# Nanobody substitutions against a GldM C-terminal domain-containing protein

The target was the gliding motility-associated protein GldM C-terminal domain-containing protein from a Flavobacteriales bacterium.

Target sequence: MPRSLLLALALPCASFALAQVSECPTYHRFNCERSGDARFSVNGQSRSAMVKIGEETELNIIVYRGQDYRISVCYDEKILGEGLAIRLVEKIRTNKPGGAKGDMIETEKVLWDNTEHDMVPSIEFSCTATKRIAVEVNAPGAAERKGKKAEIDIGCVGILIEHMPSPGIGF

Starting nanobody (VHH), numbered sequentially along the chain: QVQLVESGGGLVQPGGRLRLSCAASGFVDKIRVMQWYRQSPGTERELVAAIRLKTDETDYGDSVKGRFTISRDNAKTTVYLEMNSLKPEDTATYYCSALASNVKYWGRGTQVTVSS

Predicted structure:
């Protein structure tokens, strides 16, 4: 009698994992929590992605001067672990060191890194100069140490971008 | 710590109506969003509707917008999916889910079949 109860619990977990992967394209739309500030609206650059534990995933966006942004991530901690690492980086094209004239290289300037801010899942900022940035996420993996071999290592991440006109910038 | 039980599925003719219920129990005070998903055999699970319990803000999948309505009771322990103008394409297992403390909980599903 006691062993039959353990077998019944295993089947739902497998179905759940497959459902998570299949829902990824719209994950941010239903799973991310909106700002409490009604002046923010959803920015069309919001996206969802499949994220593999240990791999960096990024979303490139353009932020515009005169707008306030809230960028947040949502995910299931049972799958991807507690504390998703998030960086905002600026993509900068510069001349390649030691290269021929006109050879360009892309470098990154870190604008914000949540590992320095208690692993918070969101940031709000005023954009003072139009620029291209990348939202980079890294999943640490589930805190469970047991069952590593059967552990699911892919899950959905929603990256919700919200925006509003910056107050007080005026014209 | 959250349990979800769906009910109200069944067989209905095209053009018909059906109302699904999802009862939440356990640590329900932590639930911020409740959702309906569906999945047909051989297809991927699809988001159908969501409701944010603090504000009653709702959102819908494009394929059901205008036909389906998500709502909840005043006790905030049950959400509903009112399904109108049902089509054979709405045939699926319907799942309730809840987001609480960054953890997503799932019900076991209820079958809806739309057929002549």
């Amino acid at each position: 009698m006691p062993r039959s109860l353990l077998l019944a619990l295993a089947l739902p977990c497998a179905s759940f994992a497959l459902a998570q992967v299949s829902e990824c394209p719209t994950y941010h739309r239903f799973n991310c929590e909106r700002s409490g500030d009604a002046r923010f609206s959803v920015n069309g650059q919001s996206r969802s992605a499949m994220v593999k534990i240990g791999e960096e995933t990024e979303l490139n966006i353009i932020v515009y001067r005169g707008q306030d942004y809230r960028i947040s991530v949502c995910y299931d901690e049972k799958i991807l672990g507690e504390g998703l690492a998030i960086r905002l980086v600026e993509k900068i094209r510069t001349n390649k060191p030691g290269g021929a004239k006109g050879d360009m290289i892309e470098t990154e300037k870190v604008l914000w890194d949540n590992t320095e801010h208690d692993m918070v899942p969101s940031i709000e900022f005023s954009c003072t100069a139009t620029k291209r940035i990348a939202v980079e996420v890294n999943a640490p993996g589930a805190a469970e140490r047991k069952g590593k071999k059967a552990e699911i290592d892919i899950g959905c991440v929603g990256i919700l971008i919200e925006h509003m006109p910056s107050p007080g910038i005026g014209f | 710590q959250v349990q979800l039980v769906e009910s109200g599925g069944g067989l209905v003719q095209p053009g018909g109506r059906l109302r699904l219920s999802c009862a939440a129990s356990g640590f329900v005070d932590k639930i911020r969003v409740m959702q309906w998903y569906r999945q047909s055999p051989g297809t991927e699970r699809e988001l159908v509707a969501a409701i944010r319990l603090k504000t009653d803000e709702t959102d819908y999948g494009d394929s059901v917008k205008g036909r389906f309505t998500i709502s909840r009771d005043n006790a905030k322990t049950t959400v509903y999916l009112e399904m109108n103008s049902l089509k054979p394409e709405d045939t699926a297992t319907y799942y309730c889910s809840a987001l609480a403390s960054n953890v997503k909980y799932w019900g076991r599903g209820t079958q809806v079949t739309v057929s002549s």

All structures and effects on binding were predicted computationally, and none was measured.

## CDR2 and accompanying positions

The first mutant, Ala50Pro in the binder's CDR2, was predicted to bind about as well as the starting design, which remained the running best. Neither could be placed reliably on the target, so no contact could be assigned to the methyl group or to the proline ring.

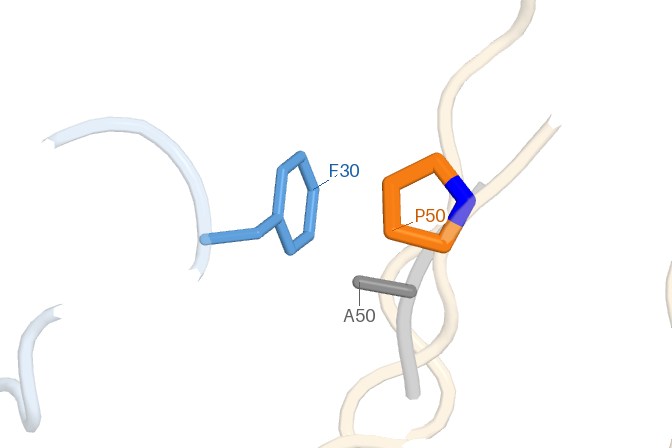
Ala50Pro beside target Phe30, with the old side chain in gray, the new one in orange and target residues in blue. Dashes in these pictures mark polar contacts in a single prediction; only those that persist from model to model count as bonds in the text.

There was reason to expect that Arg52Leu, also in CDR2, would weaken binding. It replaced a long, charged side chain with a branched hydrocarbon, and the binder's placement stayed uncertain. Removing this charge was evidently not enough.

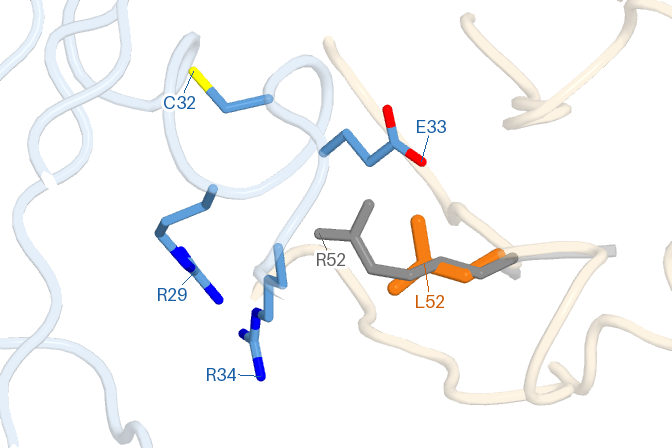
Arg52Leu with target Arg29, Cys32, Glu33 and Arg34.

Combining Ala50Tyr and Arg52Trp in CDR2 with Lys104Tyr in CDR3 gave a poorer predicted binder than the running best. The added aromatic rings brought no well-defined complex, and the loss could not be traced to any one substitution.

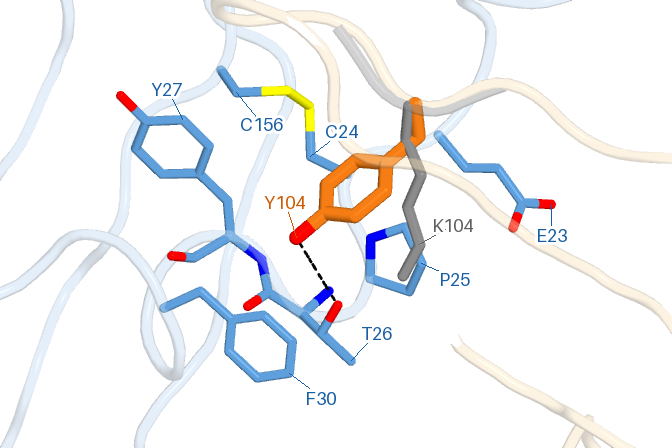
Lys104Tyr near target Glu23, Tyr27 and Phe30, with the earlier binder superimposed on the mutant's pose.

## Side chains of CDR3, CDR2 and CDR1

Asn102Leu, in CDR3, was a predicted regression from the running best. Leucine is close to asparagine in size but lacks its hydrogen-bonding amide. Without a dependable model of either complex, no particular lost bond could be identified.

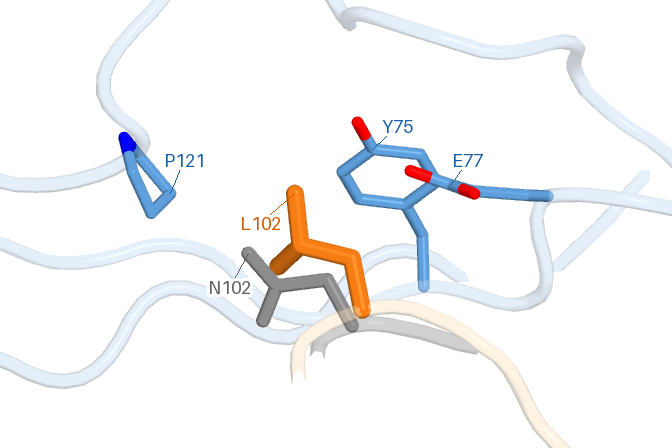
Asn102Leu near target Tyr75, Glu77 and Pro121, with the earlier binder superimposed on the mutant's pose.

Asn102His was expected to weaken binding as well. Histidine kept the capacity for hydrogen bonding in a larger ring, which hinted that polarity alone was insufficient here, although the binding mode remained unresolved.

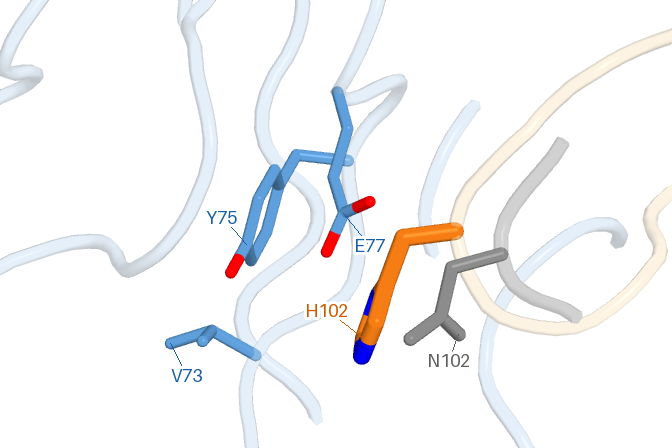
Asn102His with target Val73, Tyr75 and Glu77.

Relative to the running best, Arg52Tyr made the nanobody a poorer predicted binder. An aromatic ring with a hydroxyl tip, like leucine before it, failed to settle the binder on the target.

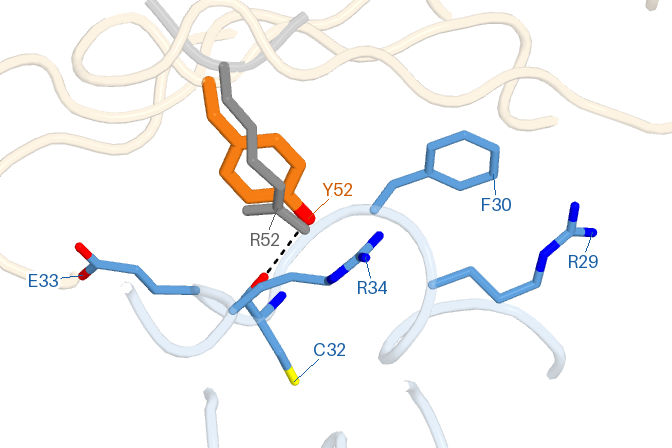
Arg52Tyr with target Arg29, Phe30 and the Cys32–Arg34 segment.

Arg32Lys, in CDR1, produced essentially no predicted change from the running best and was not retained. The exchange preserved a positive charge on a flexible side chain, and the complex stayed poorly defined.

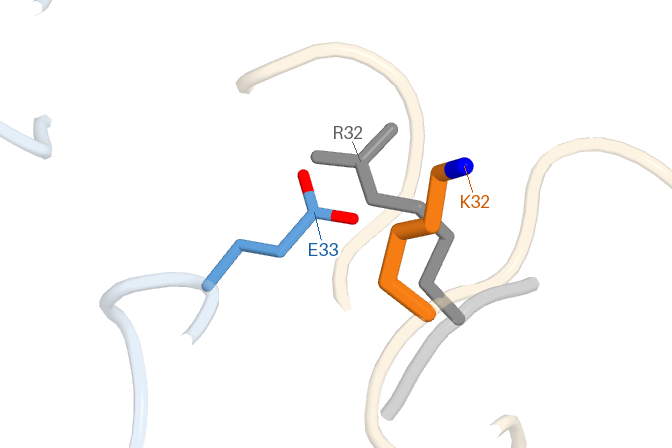
Arg32Lys beside target Glu33.

Weaker binding was expected from Val103Tyr, which put a large aromatic group in place of a small branched one in CDR3. No trustworthy contacts were available to explain the decline.

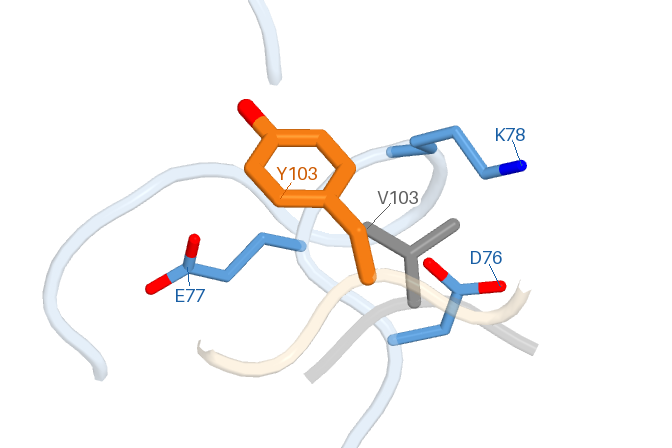
Val103Tyr with target Asp76, Glu77 and Lys78.

Gln35Tyr, in CDR1, also gave a poorer modelled binder than the running best, which was still the starting design. A flexible amide became a rigid ring, but uncertain placement again left the cause open.

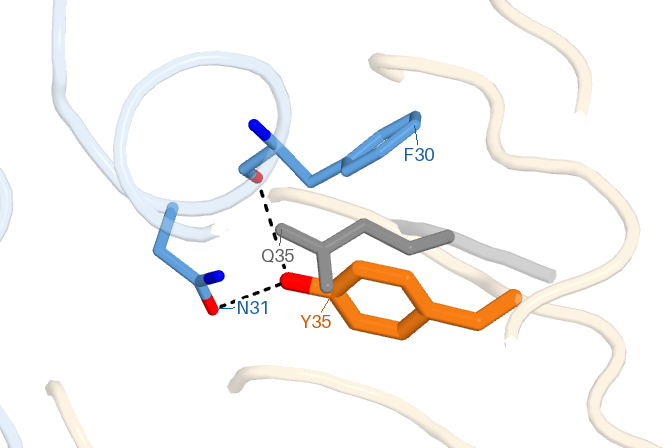
Gln35Tyr with target Phe30 and Asn31.

## CDR2 and CDR3 positions

Arg52Gln was a large predicted improvement and became the running best. With arginine the binder had no dependable position, whereas with glutamine the complex was well defined. Gln52 hydrogen-bonded to the backbone of target Cys32 and Arg34 and lay against Glu33 and Arg34, all in one target loop.

A neutral amide can both donate and accept hydrogen bonds, which suits exposed backbone. The inference was that this site needed a slender polar group of the right reach. Leucine could not make these bonds, tyrosine and tryptophan were bulkier and differently shaped, and the longer arginine would have brought positive charge close to target Arg34.

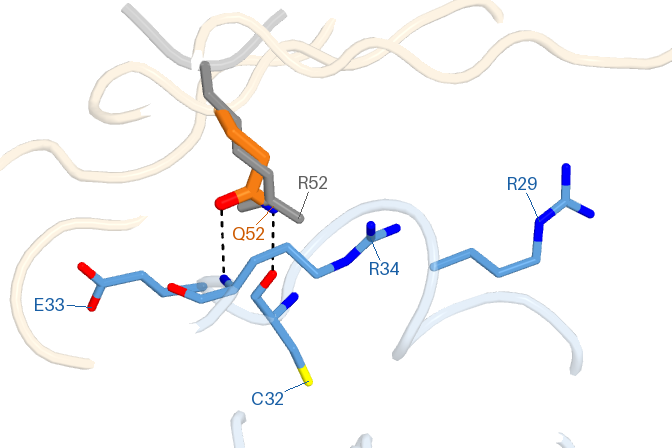
Arg52Gln with target Arg29, Cys32, Glu33 and Arg34.

On this new background, Asn102Leu was expected to make binding far weaker. In the running best, the Asn102 side chain hydrogen-bonded to the backbone of target Tyr75 and rested against Tyr75 and Glu77, while its main chain bonded to that of Glu77. With leucine, the binder could no longer be placed reliably. Together with the earlier histidine mutant, this suggested that both the polarity and the compact shape of asparagine mattered.

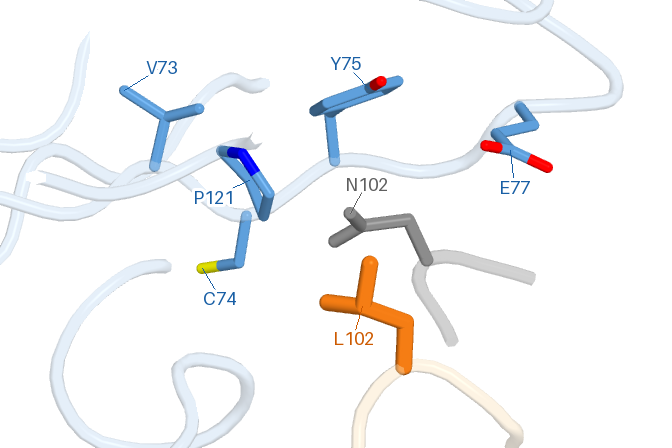
Asn102Leu with target Val73, Cys74, Tyr75, Glu77 and Pro121.

Thr58Pro, in CDR2, made the nanobody a better predicted binder and was carried forward as the running best. Neither threonine nor proline touched the target consistently. However, the adjacent binder residue Glu57 gained contact with target Arg34, while framework Arg45 lost contact with target Ala19. Proline restricts the backbone and may have helped position CDR2, but any such benefit was indirect.

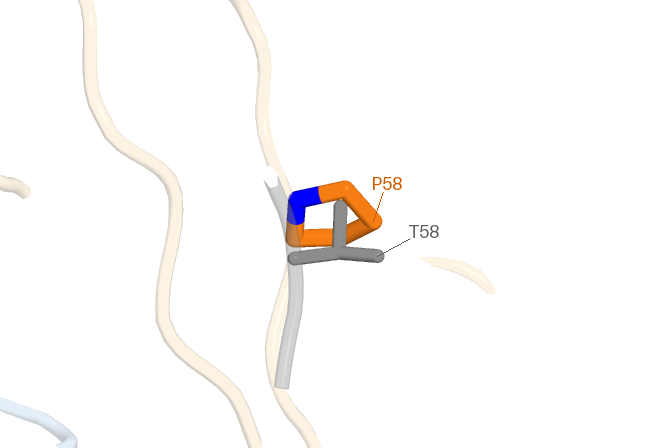
Thr58Pro, with no target residue close enough to be drawn.

## Positions across the three CDRs

The mutant combining Val33Phe in CDR1, Thr55Asn in CDR2 and Val103Ile in CDR3 was a large predicted regression from the running best. Beforehand, Val33 had rested against target Glu33, Thr55 had only grazed Gly36, and Val103 had lain against Glu77 and Lys78. The mutant had no well-defined binding mode. Crowding by the phenylalanine ring was one possible cause, but the substitutions were not tested separately.

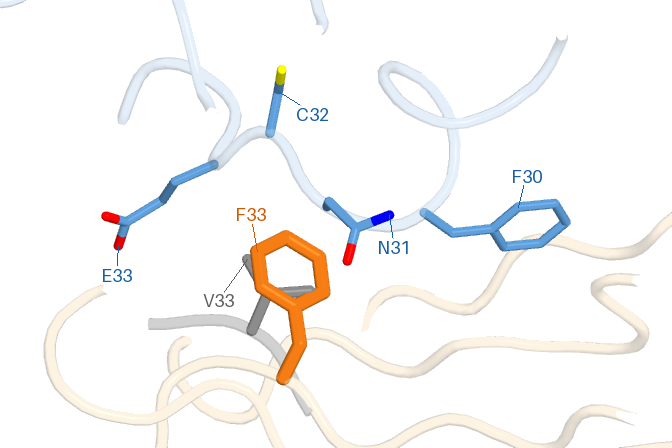
Val33Phe with target Phe30, Asn31, Cys32 and Glu33.

There was reason to expect far weaker binding from Gln35Arg in CDR1, Ala50Thr in CDR2 and Lys104Asp in CDR3, made together. In the running best, Gln35 hydrogen-bonded to target Asn31 and the backbone of Phe30, and Ala50 sat against Phe30. Lys104 hydrogen-bonded to Asn31, lay against Asp76, and used its own backbone to bond to Asp76 and Lys78.

The mutant's placement was uncertain. Arginine may have been too long for the glutamine site, threonine may have crowded Phe30, and aspartate may have been repelled by target Asp76. None of these explanations could be singled out.

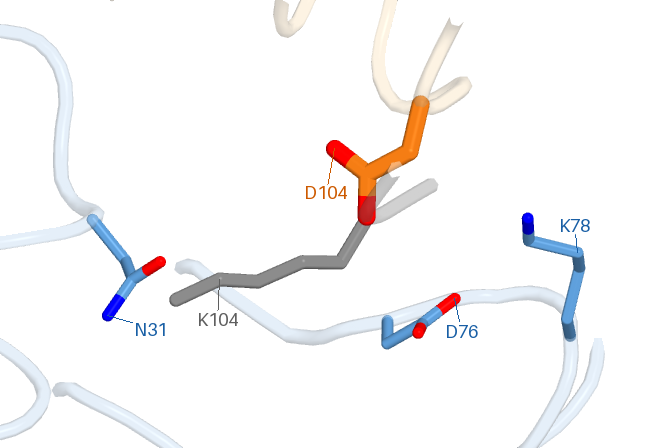
Lys104Asp with target Asn31, Asp76 and Lys78.

Relative to the running best, Val33Ile in CDR1 together with Leu99Ile and Lys104Tyr in CDR3 gave a better predicted binder, and all three were retained in the new running best. Ile33 contacted target Asn31 and Cys32, whereas valine had contacted Glu33. Ile99 lay against Asn31, as leucine had. Tyr104 kept a hydrogen bond to Asn31 and the contact with Asp76 and added a hydrogen bond to Tyr27, although the backbone bonds to Asp76 and Lys78 were lost.

Elsewhere, binder Arg45 came to rest against target Phe16 and Ala19, and the backbone of binder Leu47 bonded to Glu23. Binder Tyr37 lost its hydrogen bond to Glu23, Glu57 its close packing with Arg34, and Val103 its contact with Lys78. A closer fit around target Asn31 was a plausible reason for the gain, but the credit belonged to the combination. Lys104Tyr had also been part of an earlier mutant with poorer predicted binding.

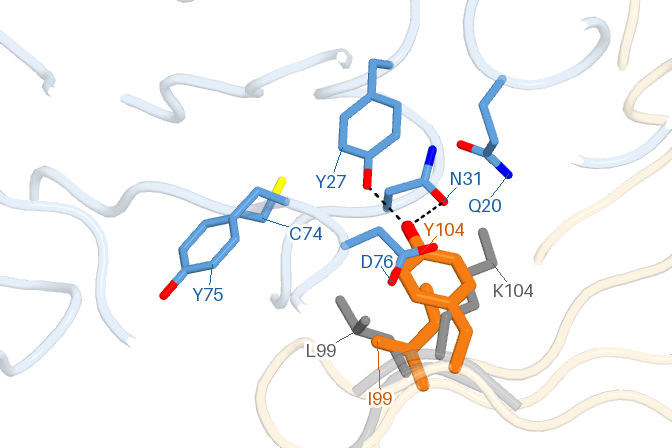
Lys104Tyr and Leu99Ile with target Gln20, Tyr27, Asn31 and the Cys74–Asp76 segment.

Lys30Arg, in CDR1, was a large predicted regression from the running best. Lys30 had made no persistent contact with the target and arginine preserved its charge, yet the mutant could not be placed with confidence. The contacts did not explain this result.

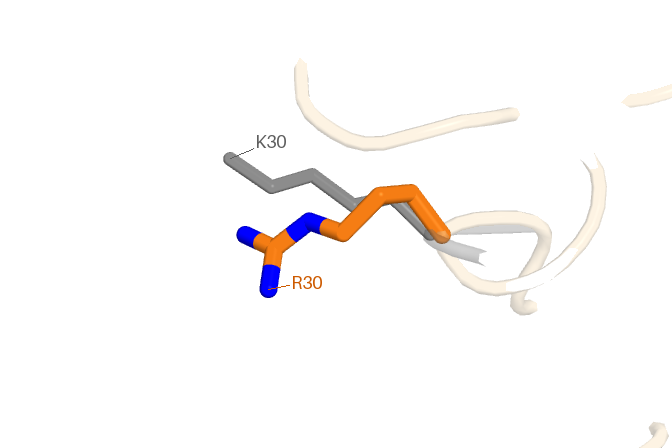
Lys30Arg, with the mutant superimposed on the earlier design's pose and no target residue close enough to be drawn.

## The interface as a whole

The best design overall carried Val33Ile, Arg52Gln, Thr58Pro, Leu99Ile and Lys104Tyr. It was predicted to bind far better than the starting nanobody, through a confidently modelled interface.

Final sequence: QVQLVESGGGLVQPGGRLRLSCAASGFVDKIRIMQWYRQSPGTERELVAAIQLKTDEPDYGDSVKGRFTISRDNAKTTVYLEMNSLKPEDTATYYCSAIASNVYYWGRGTQVTVSS

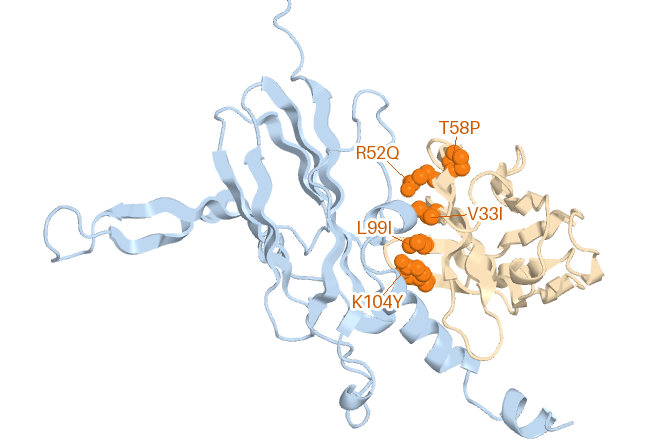
The final complex, with the target in pale blue, the binder in pale orange and the side chains that differ from the start as orange spheres.

The predictions favored compact, neutral amides facing the target's exposed backbone. The best-supported were Gln52, against the Cys32–Arg34 loop, and Asn102, against Tyr75. Binder Gln35 played a similar part at target Phe30 and Asn31. Around those same target residues, the favored design placed small or medium aliphatic side chains (Ile33, Ala50 and Ile99) and Tyr104, which linked Tyr27 and Asn31. Proline was preferred at binder position 58, away from direct contact.

Complementary charges and the framework completed the modelled interface, although their contributions were not isolated. Binder Arg32 and Lys54 formed salt bridges with target Glu33, binder Glu57 with Arg34, and binder Asp59 with Arg29. In the framework, Gln39, Glu44, Arg45, Leu47 and Trp106 met helical target residues between Ser15 and Glu23, and Leu47 also lay against Phe30.

The predictions disfavored arginine, leucine or tyrosine at binder position 52, leucine or histidine at 102, and arginine at 30. Tyrosine at 35 or 103 was also disfavored, though only on the poorly defined starting background. Phenylalanine at 33, arginine at 35 and aspartate at 104 warranted caution, but each was seen only alongside other substitutions.